The target is a HEPN domain-containing protein from the Microgenomates group.

Target sequence: MNTYISLSSLAMDLDRVSLGLYRKSYKMADRFTQEALKRKKEIDTRKVKPYVAKLLDDMERSLQSRDYVRKAEDALMYSTLFQNAALKSK

Starting nanobody, numbered sequentially along its chain: EVQLVESGGGLVQAGGSLRLSCVASGISFSNNVTAWYRQPPGNERDWVATIHKKIKVYADSVKGRFTVSRDNAKNTLYLQMNSLEPEDTATYYCWDVDNDIWGQGTLVTVSS

The predicted pose of the binder on its target:
């Protein structure tokens, strides 16, 4: 899968996690959390810059948080970071 | 005109500390992804640290010794470098990732 598409899709999943948590739409938030984790597993970390590989691990840990406010804030920040990384991969 | 200007580099003994600054003009760092890179003499530019809001990520070689931070009111990116080693000798560059703009660099030399 193309690195740009993978990172952009991950960013969109994380934006939806944040939105779901802020709206208290927890089924939505859980669905996109699972999509984000699936997307992470599909990304070949040898084809991304080192900082992106570390962000992927950090993002996965942040999605395990039971603090929904923190999880929503982190998801939005990671969404920005991965969209930025996607644009730089082209 | 947009500029990033690094400062704070110099000669330091191993085990010492330095604080680098990168001041932006013509843009705001507030919502941008920003980073520190370094270029050791005769080598390619290596990633050091990236910051976006509260999210900070570091290269393994500097983790625990270097801290990236940002003061948005001063539009300044910082790199606190502690426990410096000779292998940290490099020209350090700041990068605004969103705008794809690099600073001129500041030289750090760590002597034995």
């Amino acid at each position: 899968m193309n690195t740009y598409i993978s990172l952009s899709s991950l960013a969109m999943d994380l934006d939806r996690v944040s939105l779901g948590l802020y709206r208290k739409s927890y089924k939505m938030a859980d669905r996109f959390t699972q999509e984000a984790l699936k997307r992470k597993k599909e990304i070949d970390t040898r084809k991304v810059k080192p900082y992106v590989a570390k962000l992927l691990d950090d993002m996965e840990r942040s999605l395990q948080s039971r603090d929904y406010v923190r999880k929503a804030e982190d998801a939005l920040m990671y969404s920005t970071l991965f969209q930025n990384a996607a644009l730089k991969s082209k | 005109e947009v500029q990033l200007v690094e400062s704070g580099g110099g000669l330091v003994q191993a085990g010492g500390s330095l604080r680098l600054s990168c001041v932006a003009s013509g843009i705001s760092f507030s919502n941008n992804v920003t980073a520190w890179y370094r270029q050791p003499p005769g080598n390619e530019r290596d990633w050091v640290a990236t910051i976006h809001k509260k999210i900070k990520v570091y290269a393994d070689s500097v983790k625990g010794r270097f801290t990236v931070s940002r003061d948005n009111a001063k539009n300044t990116l910082y790199l606190q470098m502690n426990s410096l080693e000779p292998e940290d000798t490099a020209t350090y560059y700041c990068w605004d990732v969103d705008n794809d703009i690099w600073g001129q660099g500041t030289l750090v030399t760590v002597s034995s």

All structures here are computed, and the effect of each mutation is inferred from those predictions rather than measured.

## Mutant 1: D100E

With D100E, in CDR3, the predicted bond with the target is weaker than in the starting design, which remains the template (the best design so far). Asp100 only grazes the target's Lys88. Glutamate keeps the charge and adds reach, yet the mutant has no reliable placement on the target, which so marginal a contact does not explain.

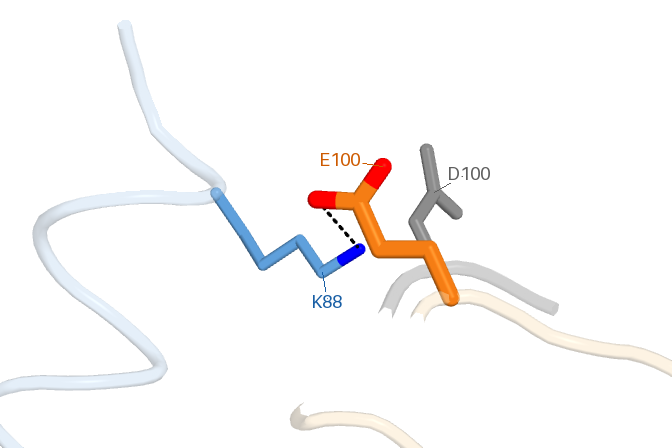
D100E beside the target's Lys88, with the old side chain in gray, the new one in orange and target residues in blue. Each close-up shows one of several predicted models, with close polar atoms joined by dashes; the description keeps to bonds found in a majority of the models.

## Mutant 2: T50R

The CDR2 mutant T50R, modelled with the target, appears a far weaker binder and is dropped. Thr50 rests against the target's Tyr51, whereas the arginine version finds no dependable binding position. A long, charged side chain probably fits poorly against this largely nonpolar surface.

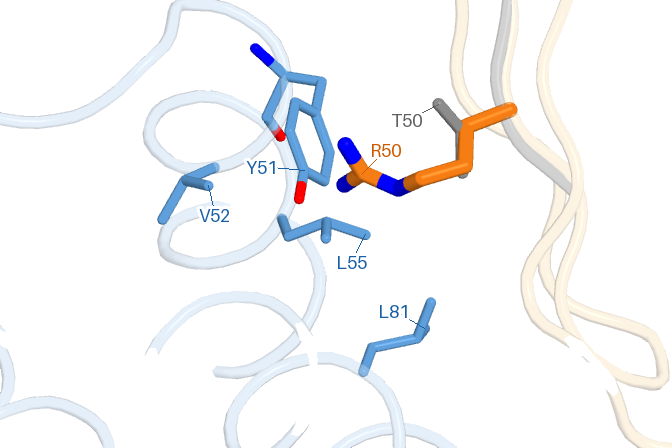
T50R laid onto the earlier design's pose, with the target's Tyr51, Val52, Leu55 and Leu81.

## Mutant 3: K54R

K54R, also in CDR2, is predicted to bind more tightly and becomes the template. The binder's Lys54 forms a salt bridge with the target's Glu73 and lies against Met77, close to the like-charged Arg70. Arginine keeps all of this and also pairs with Asp74, while the binder's Asp100 gains a salt bridge to the target's Lys88. The broad guanidinium group plausibly suits this acidic patch better than lysine's compact amine.

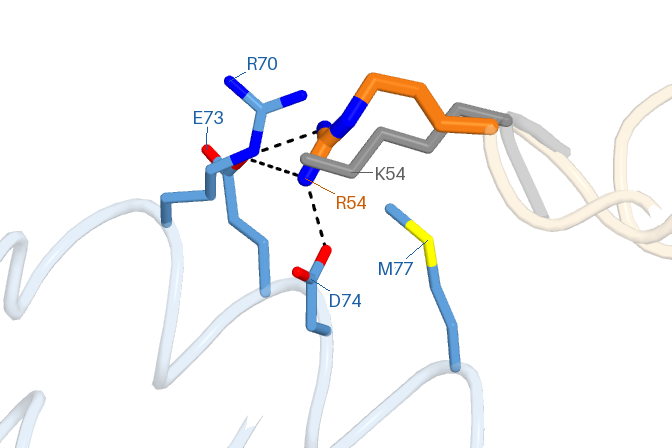
K54R with the target's Arg70, Glu73, Asp74 and Met77.

## Mutant 4: T50L

For T50L, predicted binding improves, and the mutation is carried forward. In the template, Thr50 only brushes the target's Tyr51 and Leu81; leucine settles against Tyr51. The salt bridge from the binder's Asp100 to Lys88 disappears, so better hydrophobic contact with the ring seems to outweigh that loss.

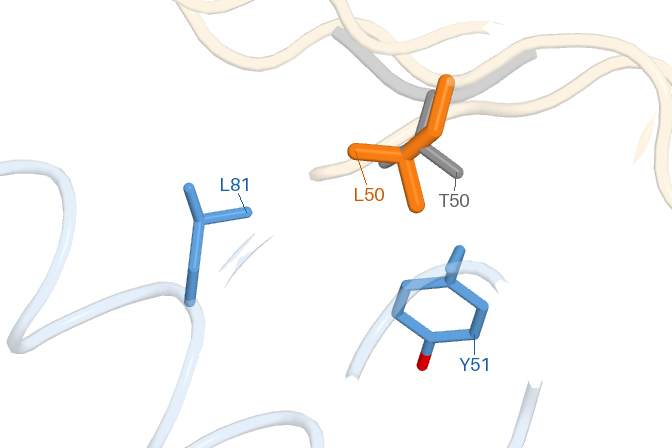
T50L with the target's Tyr51 and Leu81.

## Mutant 5: H52Y+K53E

With H52Y+K53E in CDR2, the computed bond is stronger than in the template, and both mutations are kept. The partners do not change: residue 52 lies on the target's Met77, Thr80 and Leu81, and residue 53 on Met77. Tyrosine's larger ring may cover this patch better, or the charge reversal may help, but this mutant cannot separate the two.

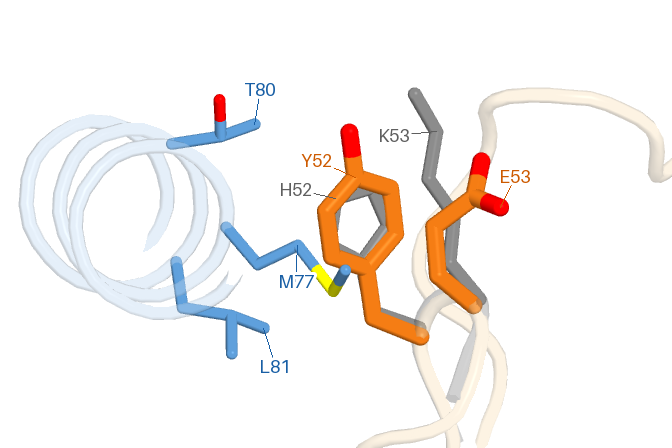
H52Y+K53E with the target's Met77, Thr80 and Leu81.

## Mutant 6: I55W

Modelled in the complex, the CDR2 mutant I55W looks a much weaker binder, so the template stands. The binder's Ile55 nestles among the target's Met77, Tyr78 and Leu81. With tryptophan, the nanobody's placement becomes uncertain. The rigid indole is hydrophobic, but probably too bulky for this space.

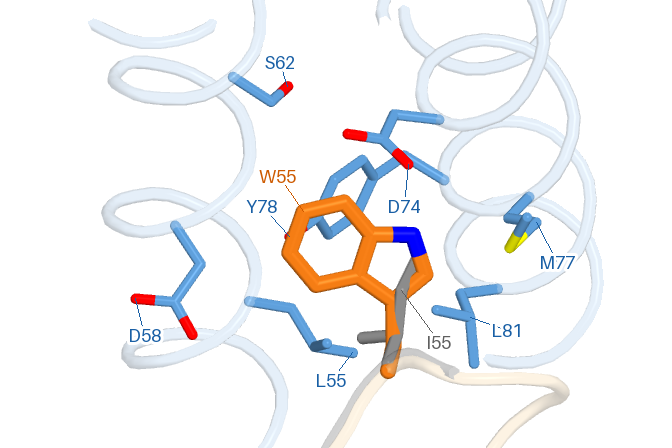
I55W laid onto the earlier design's pose, with nearby target residues including Met77, Tyr78 and Leu81.

## Mutant 7: R54M

R54M is expected to bind far less tightly than the template and is discarded. The binder's Arg54 forms salt bridges with the target's Glu73 and Asp74 and leans on Arg70 and Met77. Methionine, long but uncharged, holds no consistent contact. It removes the possible repulsion from Arg70, but pairing with the acids apparently matters more.

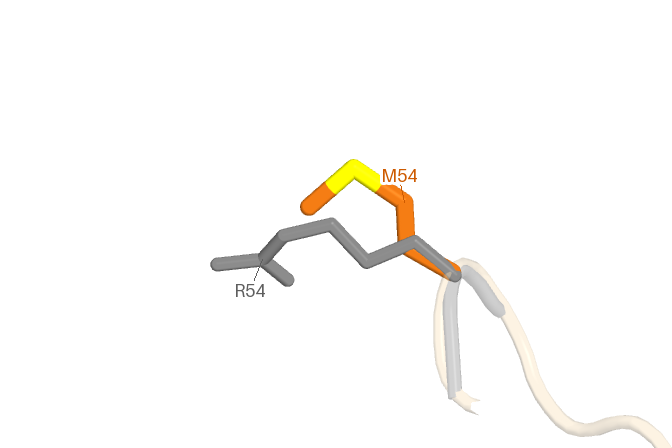
R54M, with the old binder laid onto the new pose and no target residue near enough to draw.

## Mutant 8: Y52S

For Y52S, predicted binding worsens sharply, and Tyr52 stays. Its ring covers the target's Met77, Thr80 and Leu81, whereas serine makes no lasting contact and the nanobody sits differently. A small polar group probably offers too little surface to anchor CDR2 here.

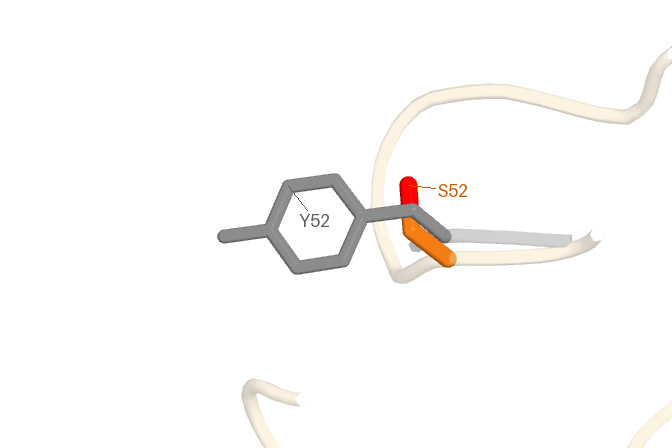
Y52S, with the old binder laid onto the new pose and no target residue within drawing range.

## Mutant 9: Y52F

With Y52F, the modelled bond is about as strong as in the template, which is retained. Phenylalanine meets the same target residues as tyrosine: Met77, Thr80 and Leu81. Since only the hydroxyl is removed, the ring seems to do the work.

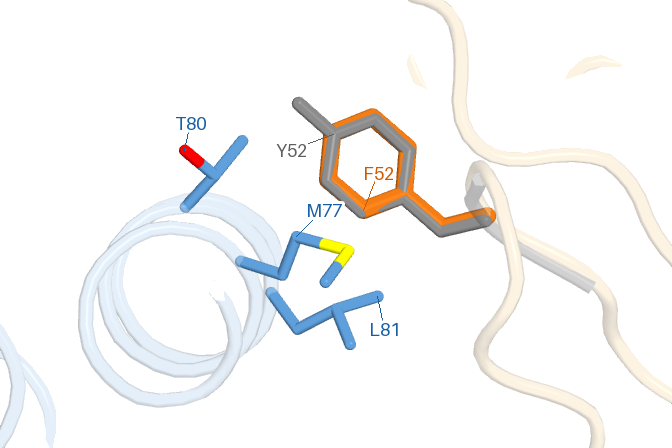
Y52F with the target's Met77, Thr80 and Leu81.

## Mutant 10: Y52D

The Y52D mutant is modelled as a far weaker binder and is set aside. Tyrosine's contacts with the target's Met77, Thr80 and Leu81 give way to a complex with no trustworthy arrangement. Aspartate lacks the ring, and burying its charge against a mostly hydrophobic patch would probably be costly.

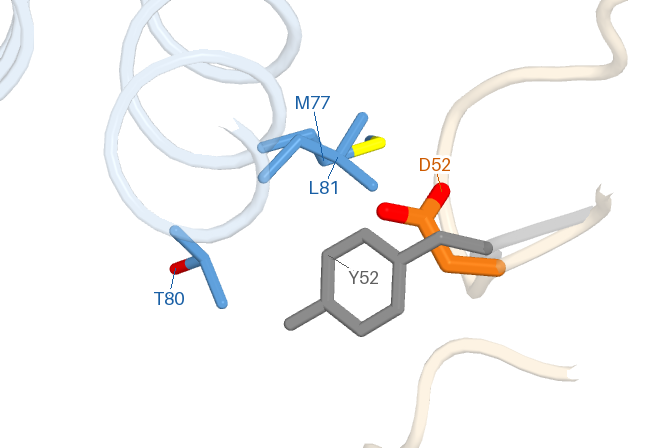
Y52D laid onto the earlier design's pose, with the target's Met77, Thr80 and Leu81.

## Mutant 11: I55M

I55M is predicted to bind less tightly than the template, so Ile55 stays. Methionine preserves isoleucine's contacts with the target's Met77 and Tyr78, but trades Leu81 for Asp74. Exchanging a hydrophobic partner for a charged one is a likely cost. Together with I55W, this suggests that the site prefers a compact, branched shape.

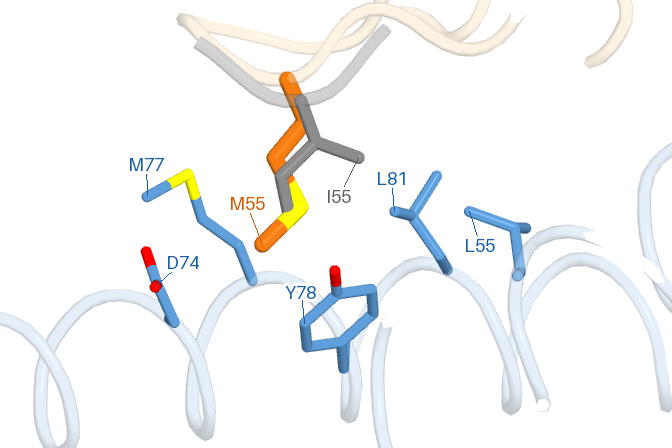
I55M with the target's Leu55, Asp74, Met77, Tyr78 and Leu81.

## Mutant 12: R54K

For the reversion R54K, computed binding worsens greatly, and arginine is retained. This time lysine pairs with both Glu73 and Asp74 of the target and still meets Met77. It stays near Arg70 but no longer rests against it. That small difference hardly explains so large a drop, though it suggests that arginine's advantage goes beyond simply reaching Asp74.

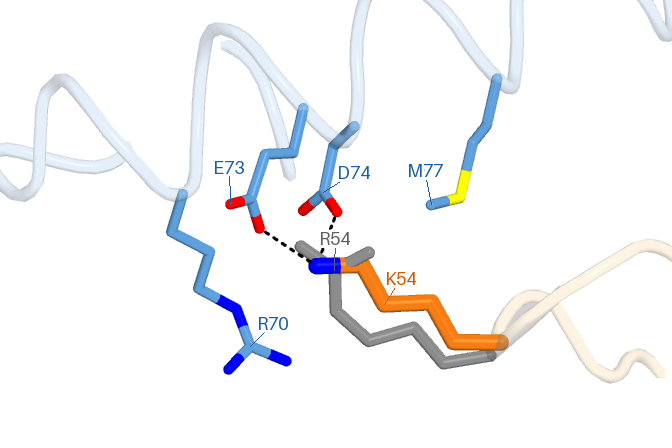
R54K with the target's Arg70, Glu73, Asp74 and Met77.

## Mutant 13: V33L

With V33L, in CDR1, the predicted bond is weaker than in the template, and the mutation is not kept. Valine and leucine both touch the target's Leu81, but the binder's Val97 loses its packing against the target's Lys88. The longer side chain may nudge CDR3 out of place.

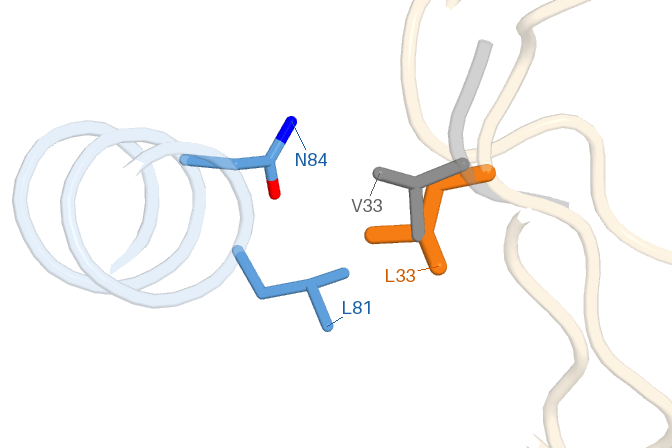
V33L with the target's Leu81 and Asn84.

## Mutant 14: K56N

The CDR2 mutant K56N seems no different as a binder in the model, and the template is unchanged. Lysine and asparagine alike only skim the target's Asp58. The lysine's positive charge apparently contributes little from the edge of the interface.

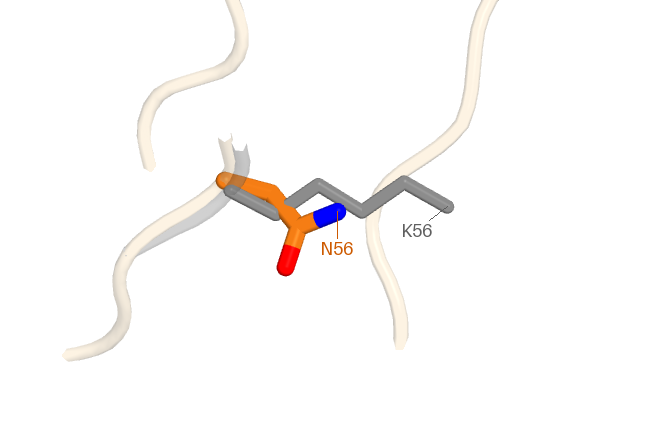
K56N, with no target residue close enough to draw.

## Mutant 15: Y52W+V97F

Y52W+V97F is expected to bind far less tightly than the template, and neither mutation is kept. Tryptophan keeps tyrosine's target partners, Met77, Thr80 and Leu81. In CDR3, Val97 touches the target's Lys88 and makes a backbone hydrogen bond to it; phenylalanine spreads over Tyr51, Asn84, Ala85 and Lys88 but loses that bond. Crowding by either ring, or the lost bond, could be responsible, so neither mutation can be blamed alone.

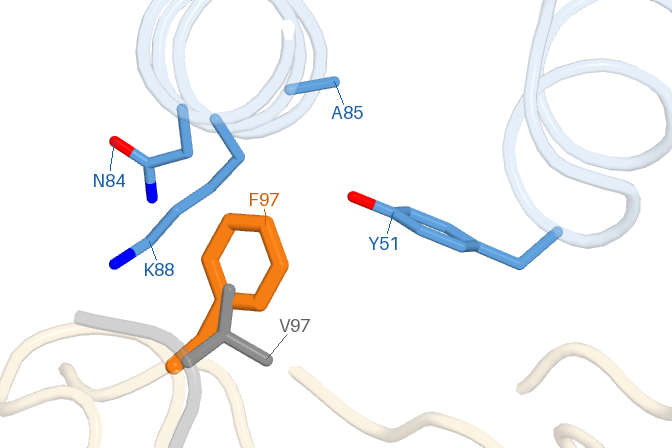
The V97F mutation with the target's Tyr51, Asn84, Ala85 and Lys88.

## Mutant 16: V97L

For V97L, predicted binding holds steady, and Val97 stays. Leucine keeps the backbone hydrogen bond to the target's Lys88 but loses valine's packing there, while the binder's Asp100 regains its salt bridge to that lysine. These changes may roughly cancel.

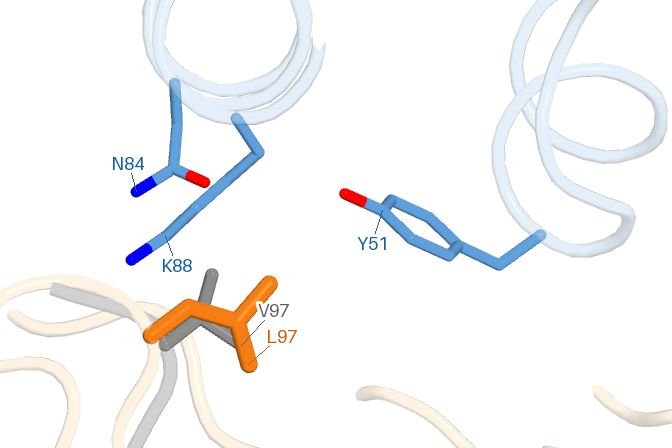
V97L with the target's Tyr51, Asn84 and Lys88.

## Mutant 17: V33S

With V33S, the computed bond is about as strong as in the template, which stays in place. Serine gives up most of valine's contact with the target's Leu81, but the binder's Trp95 now meets the target's Tyr51, perhaps compensating. Position 33 appears to tolerate shrinking better than growing.

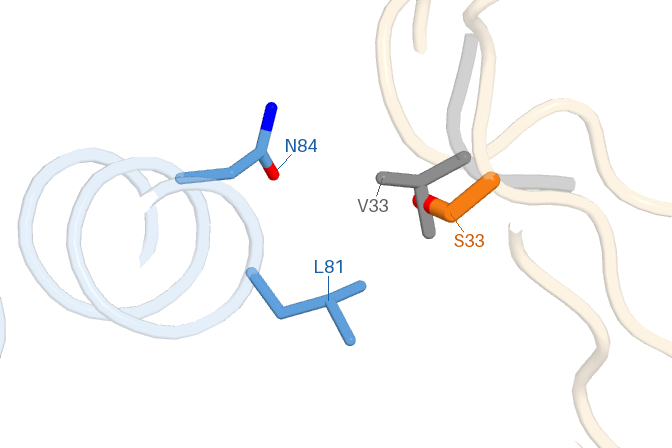
V33S with the target's Leu81 and Asn84.

## Mutant 18: Y58W

Y58W, in CDR2, is modelled as much the same binder as the template and is not adopted. Both rings make only glancing contact with the target's Lys54, so the added aromatic surface probably has little to engage.

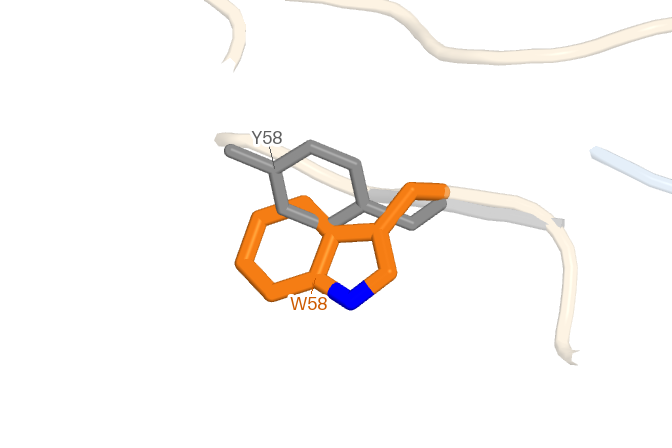
Y58W, with no target residue near enough to be shown.

## Mutant 19: R54K+V57I

R54K+V57I, both in CDR2, is predicted to bind far less tightly, and the template stands. The nanobody sits differently: the binder's Lys54 keeps none of arginine's contacts with the target's Arg70, Glu73, Asp74 and Met77, and residue 57 moves from the target's Leu55 to Leu76 and Met77. R54K alone already causes a large predicted loss, so the effect of V57I remains unknown.

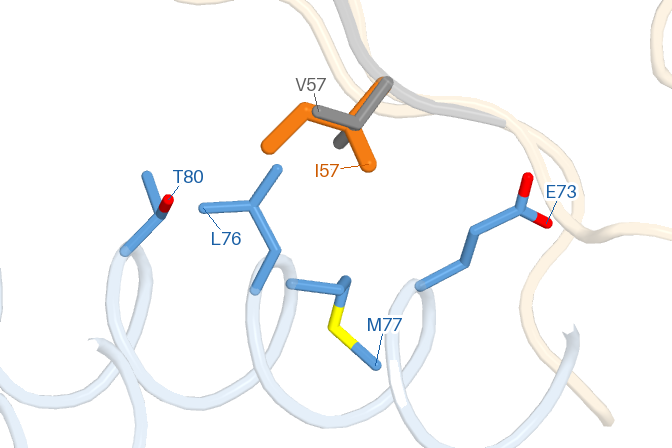
The V57I mutation, with the old binder laid onto the new pose, beside the target's Glu73, Leu76, Met77 and Thr80.

## What the predictions favor

The best design overall is mutant 5, carrying T50L+H52Y+K53E+K54R. It is predicted to bind far better than the starting nanobody, with a confidently modelled interface.

Final sequence: EVQLVESGGGLVQAGGSLRLSCVASGISFSNNVTAWYRQPPGNERDWVALIYERIKVYADSVKGRFTVSRDNAKNTLYLQMNSLEPEDTATYYCWDVDNDIWGQGTLVTVSS

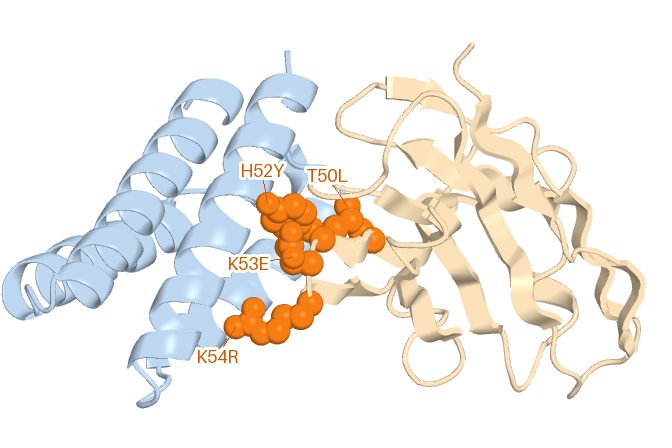
The final complex, with the target pale blue, the binder pale orange and side chains that differ from the start as orange spheres.

The predictions favor a binder whose CDR2 covers the target's hydrophobic helical surface and pairs with the acids beside it. Position 52 wants a tyrosine or phenylalanine ring over the target's Met77, Thr80 and Leu81. Position 55 prefers isoleucine against Met77, Tyr78 and Leu81, and position 50 leucine against Tyr51. Position 54 calls specifically for arginine, facing Glu73 and Asp74.

Around this core, the models keep the binder's Val57 on the target's Leu55, framework Trp47 on Pro50, Tyr51 and Lys54, and Asp60 paired with that lysine, though none is tested alone. Position 33 favors a small residue, and position 97 accepts valine or leucine, its backbone bonded to the target's Lys88. The mutations tried at 56 and 58 make little difference.

The predictions argue against arginine at 50, serine or aspartate at 52, lysine or methionine at 54, and larger or longer side chains at 33, 55 and 100.